How can a binder grip a surface where an exposed leucine sits among polar and charged side chains? This site, a short helix and its neighbouring loops and strands on a CXXC motif containing zinc binding protein from Fabaceae, offers both hydrocarbon to cover and polar groups that are costly to bury without a partner. The binder is a nanobody, numbered sequentially along its chain. All structures and binding outcomes here are computed predictions, and none comes from an assay.

Target sequence: MVNFMLKITAELDNLTNLQPQGGCDDADFSYLFKLKCGRCGELTQRETCVTLNDTVPLPVGKGTTHLIQKCKFCGRDGTVTMVQGRGTPLTNLESQSGKYAPLMLFDCRGYEPVDFVFNDGWKVESLEGTKFENVDLSSGEFDEYDEKGQCPVMISNVRATFDVVK

Starting nanobody: QVQLVESGGGLVQAGGSLRLSCAASGFLSDDPVVAWYRQAPGKEREWVAAILWSTGKTKYADSVKGRFTISRDNAKNTVYLQMNSLKPEDTAVYYCYVNDVDTYWGQGTQVTVSA

Co-folded model of the target and the binder:
Amino acid sequence: MVNFMLKITAELDNLTNLQPQGGCDDADFSYLFKLKCGRCGELTQRETCVTLNDTVPLPVGKGTTHLIQKCKFCGRDGTVTMVQGRGTPLTNLESQSGKYAPLMLFDCRGYEPVDFVFNDGWKVESLEGTKFENVDLSSGEFDEYDEKGQCPVMISNVRATFDVVK
Amino acid sequence: QVQLVESGGGLVQAGGSLRLSCAASGFLSDDPVVAWYRQAPGKEREWVAAILWSTGKTKYADSVKGRFTISRDNAKNTVYLQMNSLKPEDTAVYYCYVNDVDTYWGQGTQVTVSA
Repeated sequence: MVNFMLKITAELDNLTNLQPQGGCDDADFSYLFKLKCGRCGELTQRETCVTLNDTVPLPVGKGTTHLIQKCKFCGRDGTVTMVQGRGTPLTNLESQSGKYAPLMLFDCRGYEPVDFVFNDGWKVESLEGTKFENVDLSSGEFDEYDEKGQCPVMISNVRATFDVVK
Repeated sequence: QVQLVESGGGLVQAGGSLRLSCAASGFLSDDPVVAWYRQAPGKEREWVAAILWSTGKTKYADSVKGRFTISRDNAKNTVYLQMNSLKPEDTAVYYCYVNDVDTYWGQGTQVTVSA
């Protein structure tokens, strides 16, 4: 059982507070990533998608998880469970300083999450307070104009990592 | 292990001032960004201000620009939030947050601004 922190960063030009539309604990925000089998090292062919709202019962015992996965190659069983309450928005100063902001903690059994995919469902605001809703980062970019600040705003160079938490 | 201790909260009249402190104990191994967040009852936690330790570069939320000043004291390993011209809407629990290699939160200090 290994805990992985999904962390993100991006270049934020005149923008701050990049986060899921409903906050870091947005129950409907979709996390897309691949899984690497801990036994044989095979990657899943398709991205898995998990949300805080979508739970499944464990096959044995009591409790729930967000994903049950069986390796197509070696048959290794595993689970991925999301742990809320650990994320913060990516702020402008953190972006400019090369910092990653934590987004979501994953409690993984038998698998390593890899290759997070940026998609839609984000929000961000300008340094002047203009809010941009339902931001789509699937292209890795977001470009708009902030009328309040009379300047362009941009998100580019989006990056993510899954870091082991000690 | 880094521990953060906030202090300086309290009750103050509208128009008054308070100075919050955040003292860090333990080793910070990268160039941290130190921030203040606040959370009012029934609201989500919101970012207020931040400072980059190495350069002293600062950023402020629009709602506090011109009224709040974040600063640091390198010798004391401490970050301050000077809050002037306080308004009742500034009432919240104020949290110190550090983004170094890892991230850390303080326990919070209550600020209450009476009309």

In the starting model, which is the first running best, binder residues V33, A50, L52, K57 and K59 gather around the target's L93. The binder's Y97 and W105 rest against target T88, while its N99 hydrogen-bonds to target E94 and the backbone of Y100.

## Variant 1

With D31→Q and T103→S, is binding to the target tightened or loosened?

Prediction: Loosened, by the look of it. In the running best, D31 in CDR1 makes a backbone hydrogen bond with target K99, and T103 in CDR3 lies against target P102. The variant has no reliable placement on the target, so its contacts are unknown. Serine lacks a methyl group that may help cover the proline, but either substitution could be responsible.

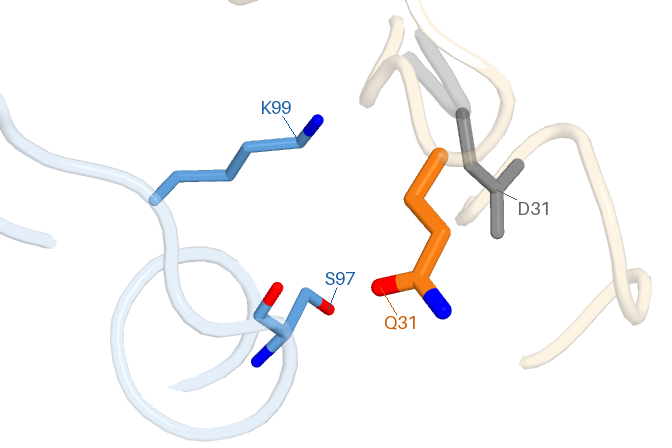
D31→Q near target S97 and K99, overlaid on the earlier pose, with the old side chain gray, the new one orange and target residues blue. Each close-up shows one of several predicted models, with close polar atoms joined by dashes; a bond that most other predictions lack is treated as absent in the text.

## Variant 2

How would you characterise the binding outcome of P32→Y with V101→D?

Prediction: Impaired binding. Binder P32 in CDR1 only grazes target K99, as V101 in CDR3 does target K7, and the variant cannot be placed with confidence. Such slight contacts do not explain the loss, though removing proline's rigidity might unsettle CDR1.

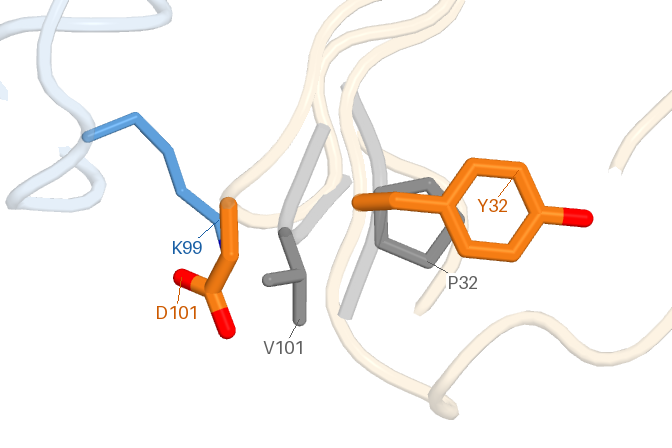
P32→Y and V101→D, with target K99.

## Variant 3

Does I51→V render the binder less effective at binding the target?

Prediction: No; about equally effective. This CDR2 residue just brushes target L93 before and after it is shortened by one carbon. A hydrogen bond from binder K57 to target Q96 disappears, which suggests that it contributes little. The substitution is not carried forward.

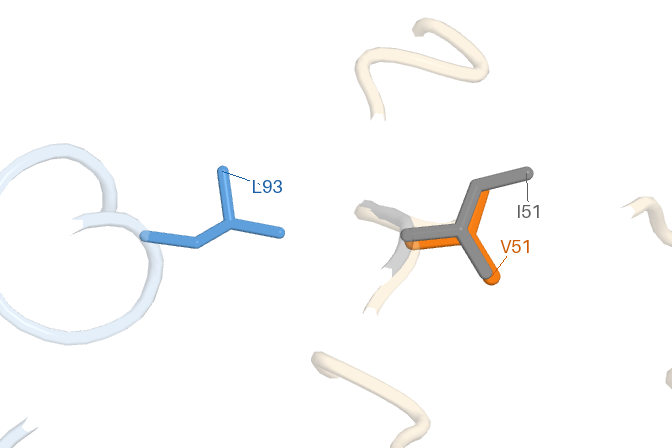
I51→V beside target L93.

## Variant 4

Do D30→N and V33→T make the binder–target association less stable?

Prediction: Yes, association becomes less stable. Within CDR1, D30 has no consistent target contact, whereas V33 nestles against target L93, E94 and K99. The variant finds no dependable pose. Position 33 is the likelier cause, given its contacts, but this pair alone cannot establish that.

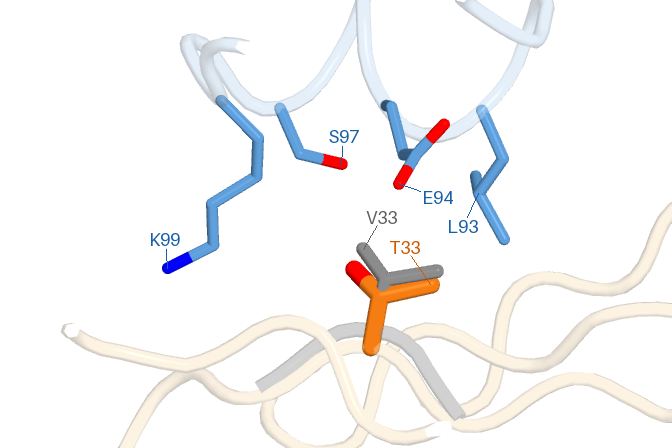
V33→T overlaid on the earlier pose, with target L93, E94, S97 and K99.

## Variant 5

Would swapping the running best for the K57→V, Y97→H variant improve our hit against the target?

Prediction: No, a setback. K57 in CDR2 lies along target L93 and hydrogen-bonds to Q96, while Y97 in CDR3 both covers target T88 and hydrogen-bonds to it. The shorter replacements may fail to reach these partners, although the variant's placement is too uncertain to tell.

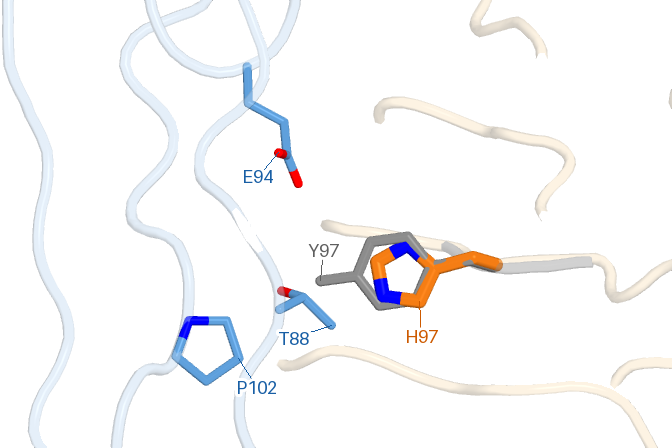
Y97→H overlaid on the earlier pose, with target T88, E94 and P102.

## Variant 6

With Y97→F alone, is binding tightened or loosened?

Prediction: Loosened, it appears. Phenylalanine keeps the ring that meets target T88 but lacks the hydroxyl for hydrogen bonding, and no convincing pose emerges. A reasonable inference is that the starting interface depends on tyrosine's combination of reach and a polar tip, which histidine would not reproduce either.

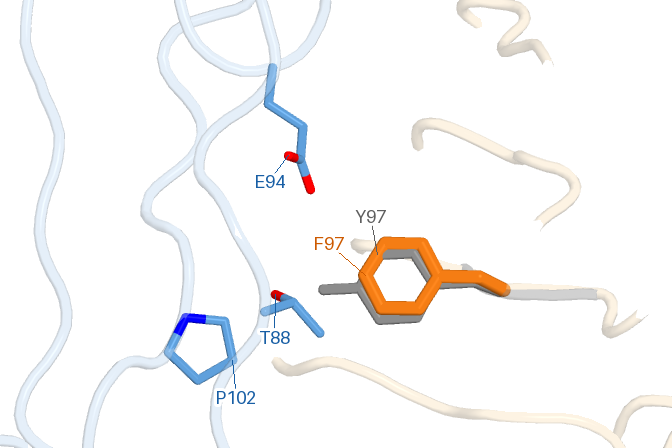
Y97→F overlaid on the earlier pose, with target T88, E94 and P102.

## Variant 7

What is the binding outcome of K57→Y together with V101→I?

Prediction: Impaired binding. A stiff ring replaces the flexible lysine that reaches target L93 and Q96, and binder position 101, on the fringe of target K7, gains a carbon. Without a trustworthy pose for the variant, the contacts cannot say which change hurts.

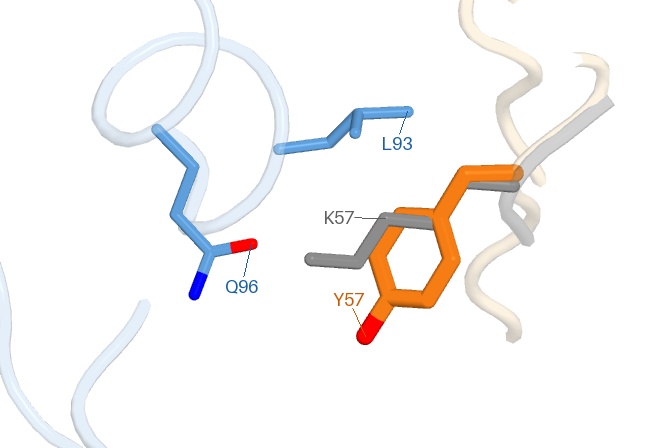
K57→Y beside target L93 and Q96.

## Variant 8

Does V33→T by itself render the binder less effective at binding the target?

Prediction: Yes, less effective. Threonine has nearly valine's shape but exchanges a methyl for a hydroxyl. Valine's contacts with target L93, E94 and K99 give way to an uncertain pose. The position probably needs hydrocarbon, since a hydroxyl beside leucine would shed water with little in return. This substitution could also suffice to explain variant 4.

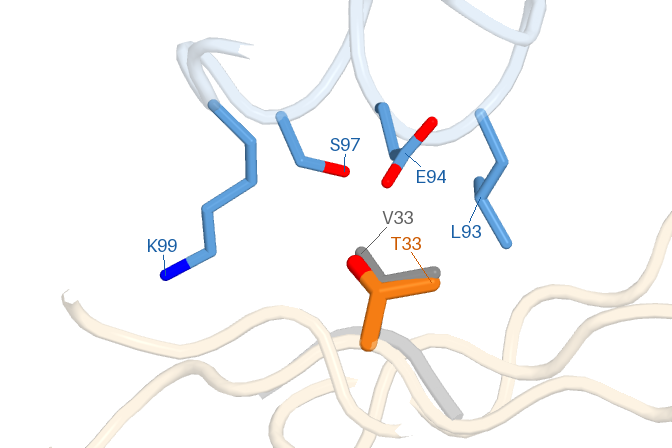
V33→T on the earlier pose, among target L93, E94, S97 and K99.

## Variant 9

Does V33→W make the binder–target association less stable?

Prediction: Yes, it becomes less stable. Tryptophan offers ample nonpolar surface, yet the model no longer settles on a binding arrangement. Its double ring is probably too bulky for the space that valine occupies against target L93, E94 and K99.

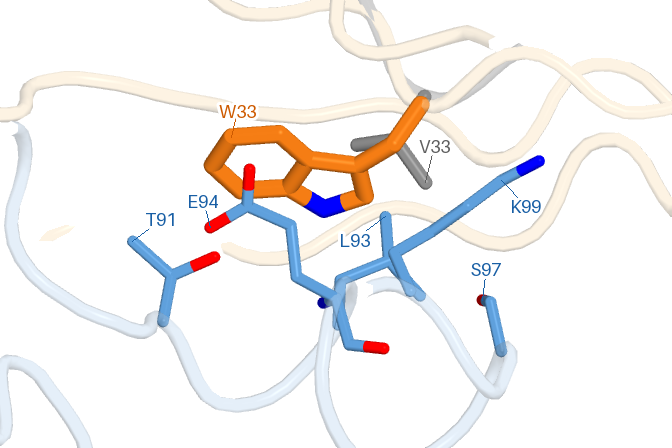
V33→W on the earlier pose, among target T91, L93, E94, S97 and K99.

## Variant 10

Would swapping the running best for the K57→Y, T58→A variant improve our hit?

Prediction: No, it is a step back. Binder K57 touches target L93 and Q96, its CDR2 neighbour T58 has no lasting target contact, and the variant's pose is unresolved. Two losses now share tyrosine at 57, which casts suspicion on it, but neither tests it alone.

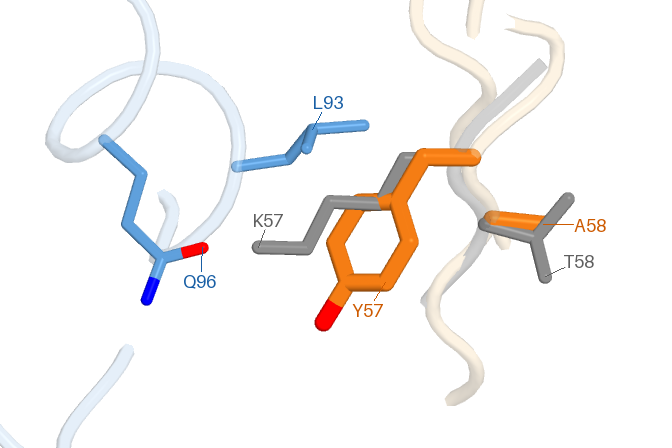
K57→Y and T58→A on the earlier pose, with target L93 and Q96.

## Variant 11

With D30→E and I51→Y, is binding to the target tightened or loosened?

Prediction: Loosened, by the look of it. Binder D30 has no regular partner and I51 only skims target L93, so the old contacts explain little, and the new ones cannot be assigned. A large tyrosine might disturb the adjacent binder residues A50 and L52, which do press on that leucine.

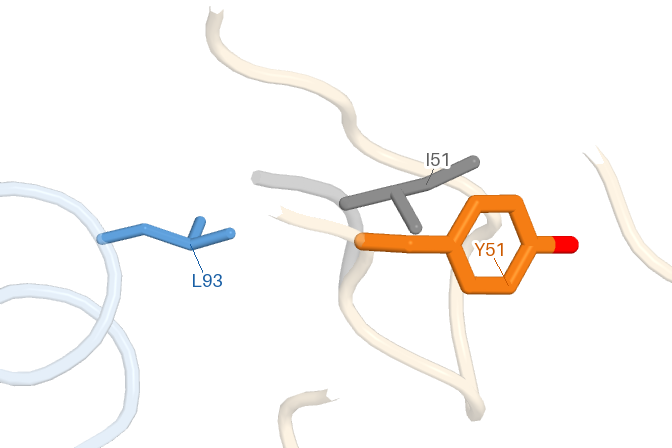
I51→Y beside target L93.

## Variant 12

How would you characterise the binding outcome of V33→T with V101→L?

Prediction: Impaired binding. The valine facing target L93, E94 and K99 again turns polar, and again the pose is unreliable. Leucine at binder position 101, where valine scarcely reaches target K7, provides no evident rescue. The starting design remains the running best.

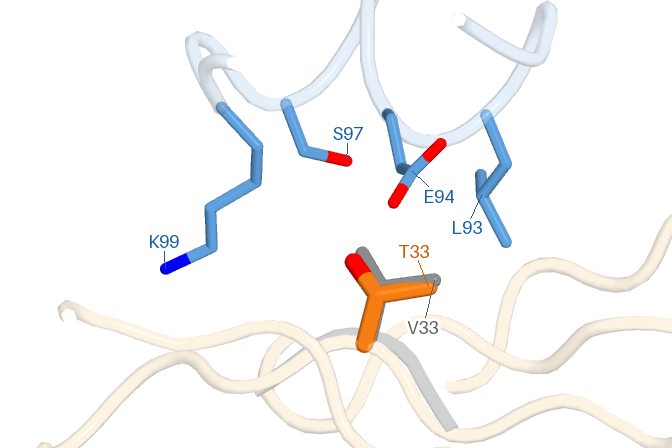
V33→T superimposed on the earlier pose, with target L93, E94, S97 and K99.

## Variant 13

Do V33→I and A50→Q render the binder less effective at binding the target?

Prediction: No, far more effective. I33 keeps the contacts with target L93, E94 and K99 while adding one nonpolar carbon. In CDR2, where alanine meets only target L93, Q50 also lies against target T91 and hydrogen-bonds to it. Glutamine plausibly suits this spot because its methylenes can cover leucine while its amide pairs with threonine.

Elsewhere, binder Y37 gains contact with target T88, and binder D62 is no longer close to the like charge of target E128. Binder K59 loses its hydrogen bond to target N92, and binder N99 its packing against target E94. Neither substitution can be credited alone, and both enter the running best.

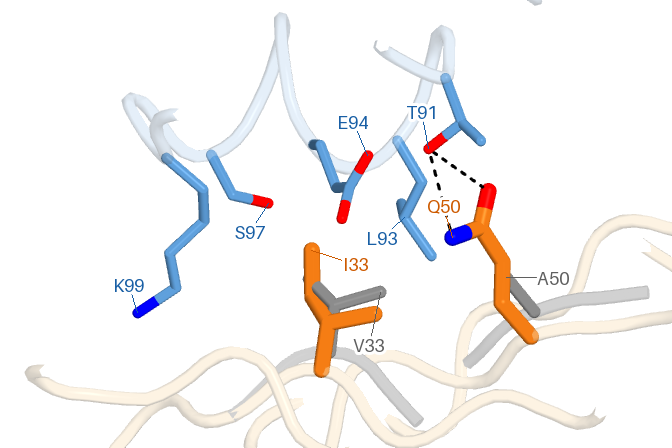
V33→I and A50→Q, with target T91, L93, E94, S97 and K99.

## Variant 14

Does T103→F make the binder–target association less stable?

Prediction: No, association becomes much more stable. Threonine at this CDR3 position meets only target P102, whereas phenylalanine spreads across K7, Y100, A101 and P102. The broad ring probably buries surface that threonine leaves exposed, with proline and the hydrocarbon stem of lysine as suitable partners. F103 is carried forward.

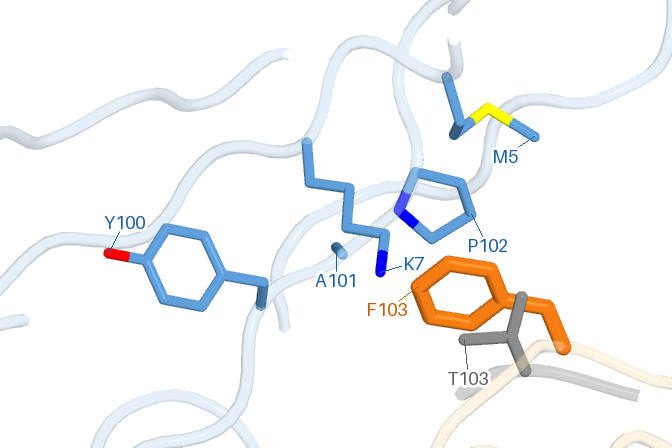
T103→F, with target M5, K7, Y100, A101 and P102.

## Variant 15

Would swapping the running best for the F103→L variant improve our hit against the target?

Prediction: No, a large setback. Leucine retains target K7 and P102 but gives up Y100 and A101, and binder Y37 loses a contact with target P89. Hydrophobicity alone seems insufficient, and the patch probably rewards the width and flatness of a ring. F103 stays.

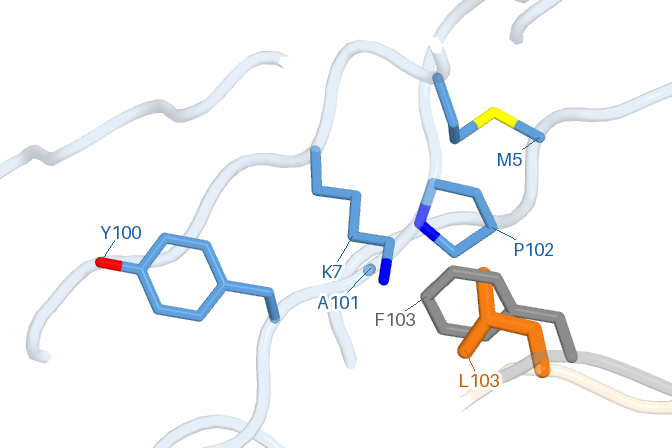
F103→L, with target M5, K7, Y100, A101 and P102.

## Variant 16

With K57→F and K59→M, is binding to the target tightened or loosened?

Prediction: Tightened, by the look of it. In the running best, K57 rests on target L93 without its original bond to Q96, and phenylalanine preserves that contact. Binder K59 only grazes target N92, L93 and L127, whereas methionine fits against all three. Uncharged, greasy side chains in CDR2 plausibly suit these leucines better, although the separate contributions are unknown. Both substitutions are kept.

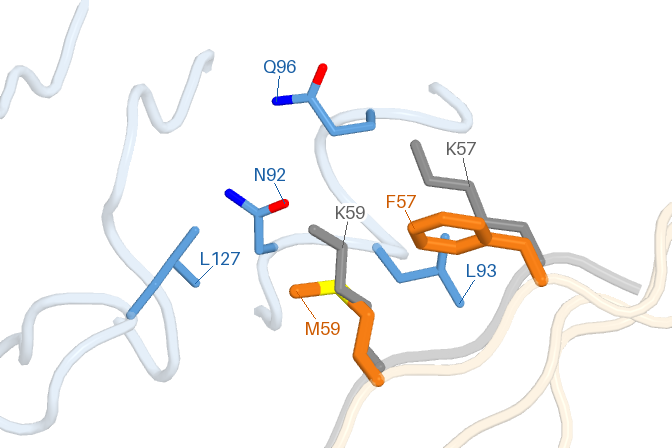
K57→F and K59→M, with target N92, L93, Q96 and L127.

## What the target wants

The best design overall carries V33→I, A50→Q, K57→F, K59→M and T103→F. It has a confidently modelled interface and is predicted to bind far better than the start.

Final sequence: QVQLVESGGGLVQAGGSLRLSCAASGFLSDDPIVAWYRQAPGKEREWVAQILWSTGFTMYADSVKGRFTISRDNAKNTVYLQMNSLKPEDTAVYYCYVNDVDFYWGQGTQVTVSA

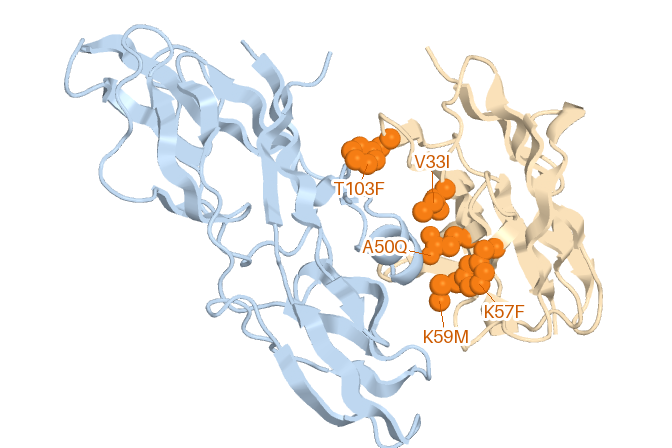
The whole final complex, with the target pale blue, the binder pale orange and side chains that differ from the start as orange spheres.

The predictions favor a largely nonpolar collar around target L93, formed by binder I33, L52, F57 and M59, with Q50 supplying a hydrogen bond to target T91. At the second patch, around target K7, Y100 and P102, they favor phenylalanine at binder position 103, the only gain traced to a single substitution. The binder's aromatic Y37, Y97 and W105 cover target T88.

Polar contacts complete the modelled interface. Binder N99 hydrogen-bonds to target E94 and the Y100 backbone, D31 to target K99, and K65 to the backbone of target L127. Framework residues E44 and D62 form salt bridges with target K123 and K148, respectively, though no variant tests them.

The predictions argue against a polar or very bulky side chain at binder position 33, against shrinking 103 to leucine or threonine, and, at least in the starting design, against removing the hydroxyl of Y97. Tyrosine and valine at 57 appear only in losing pairs, so the case against them is weaker.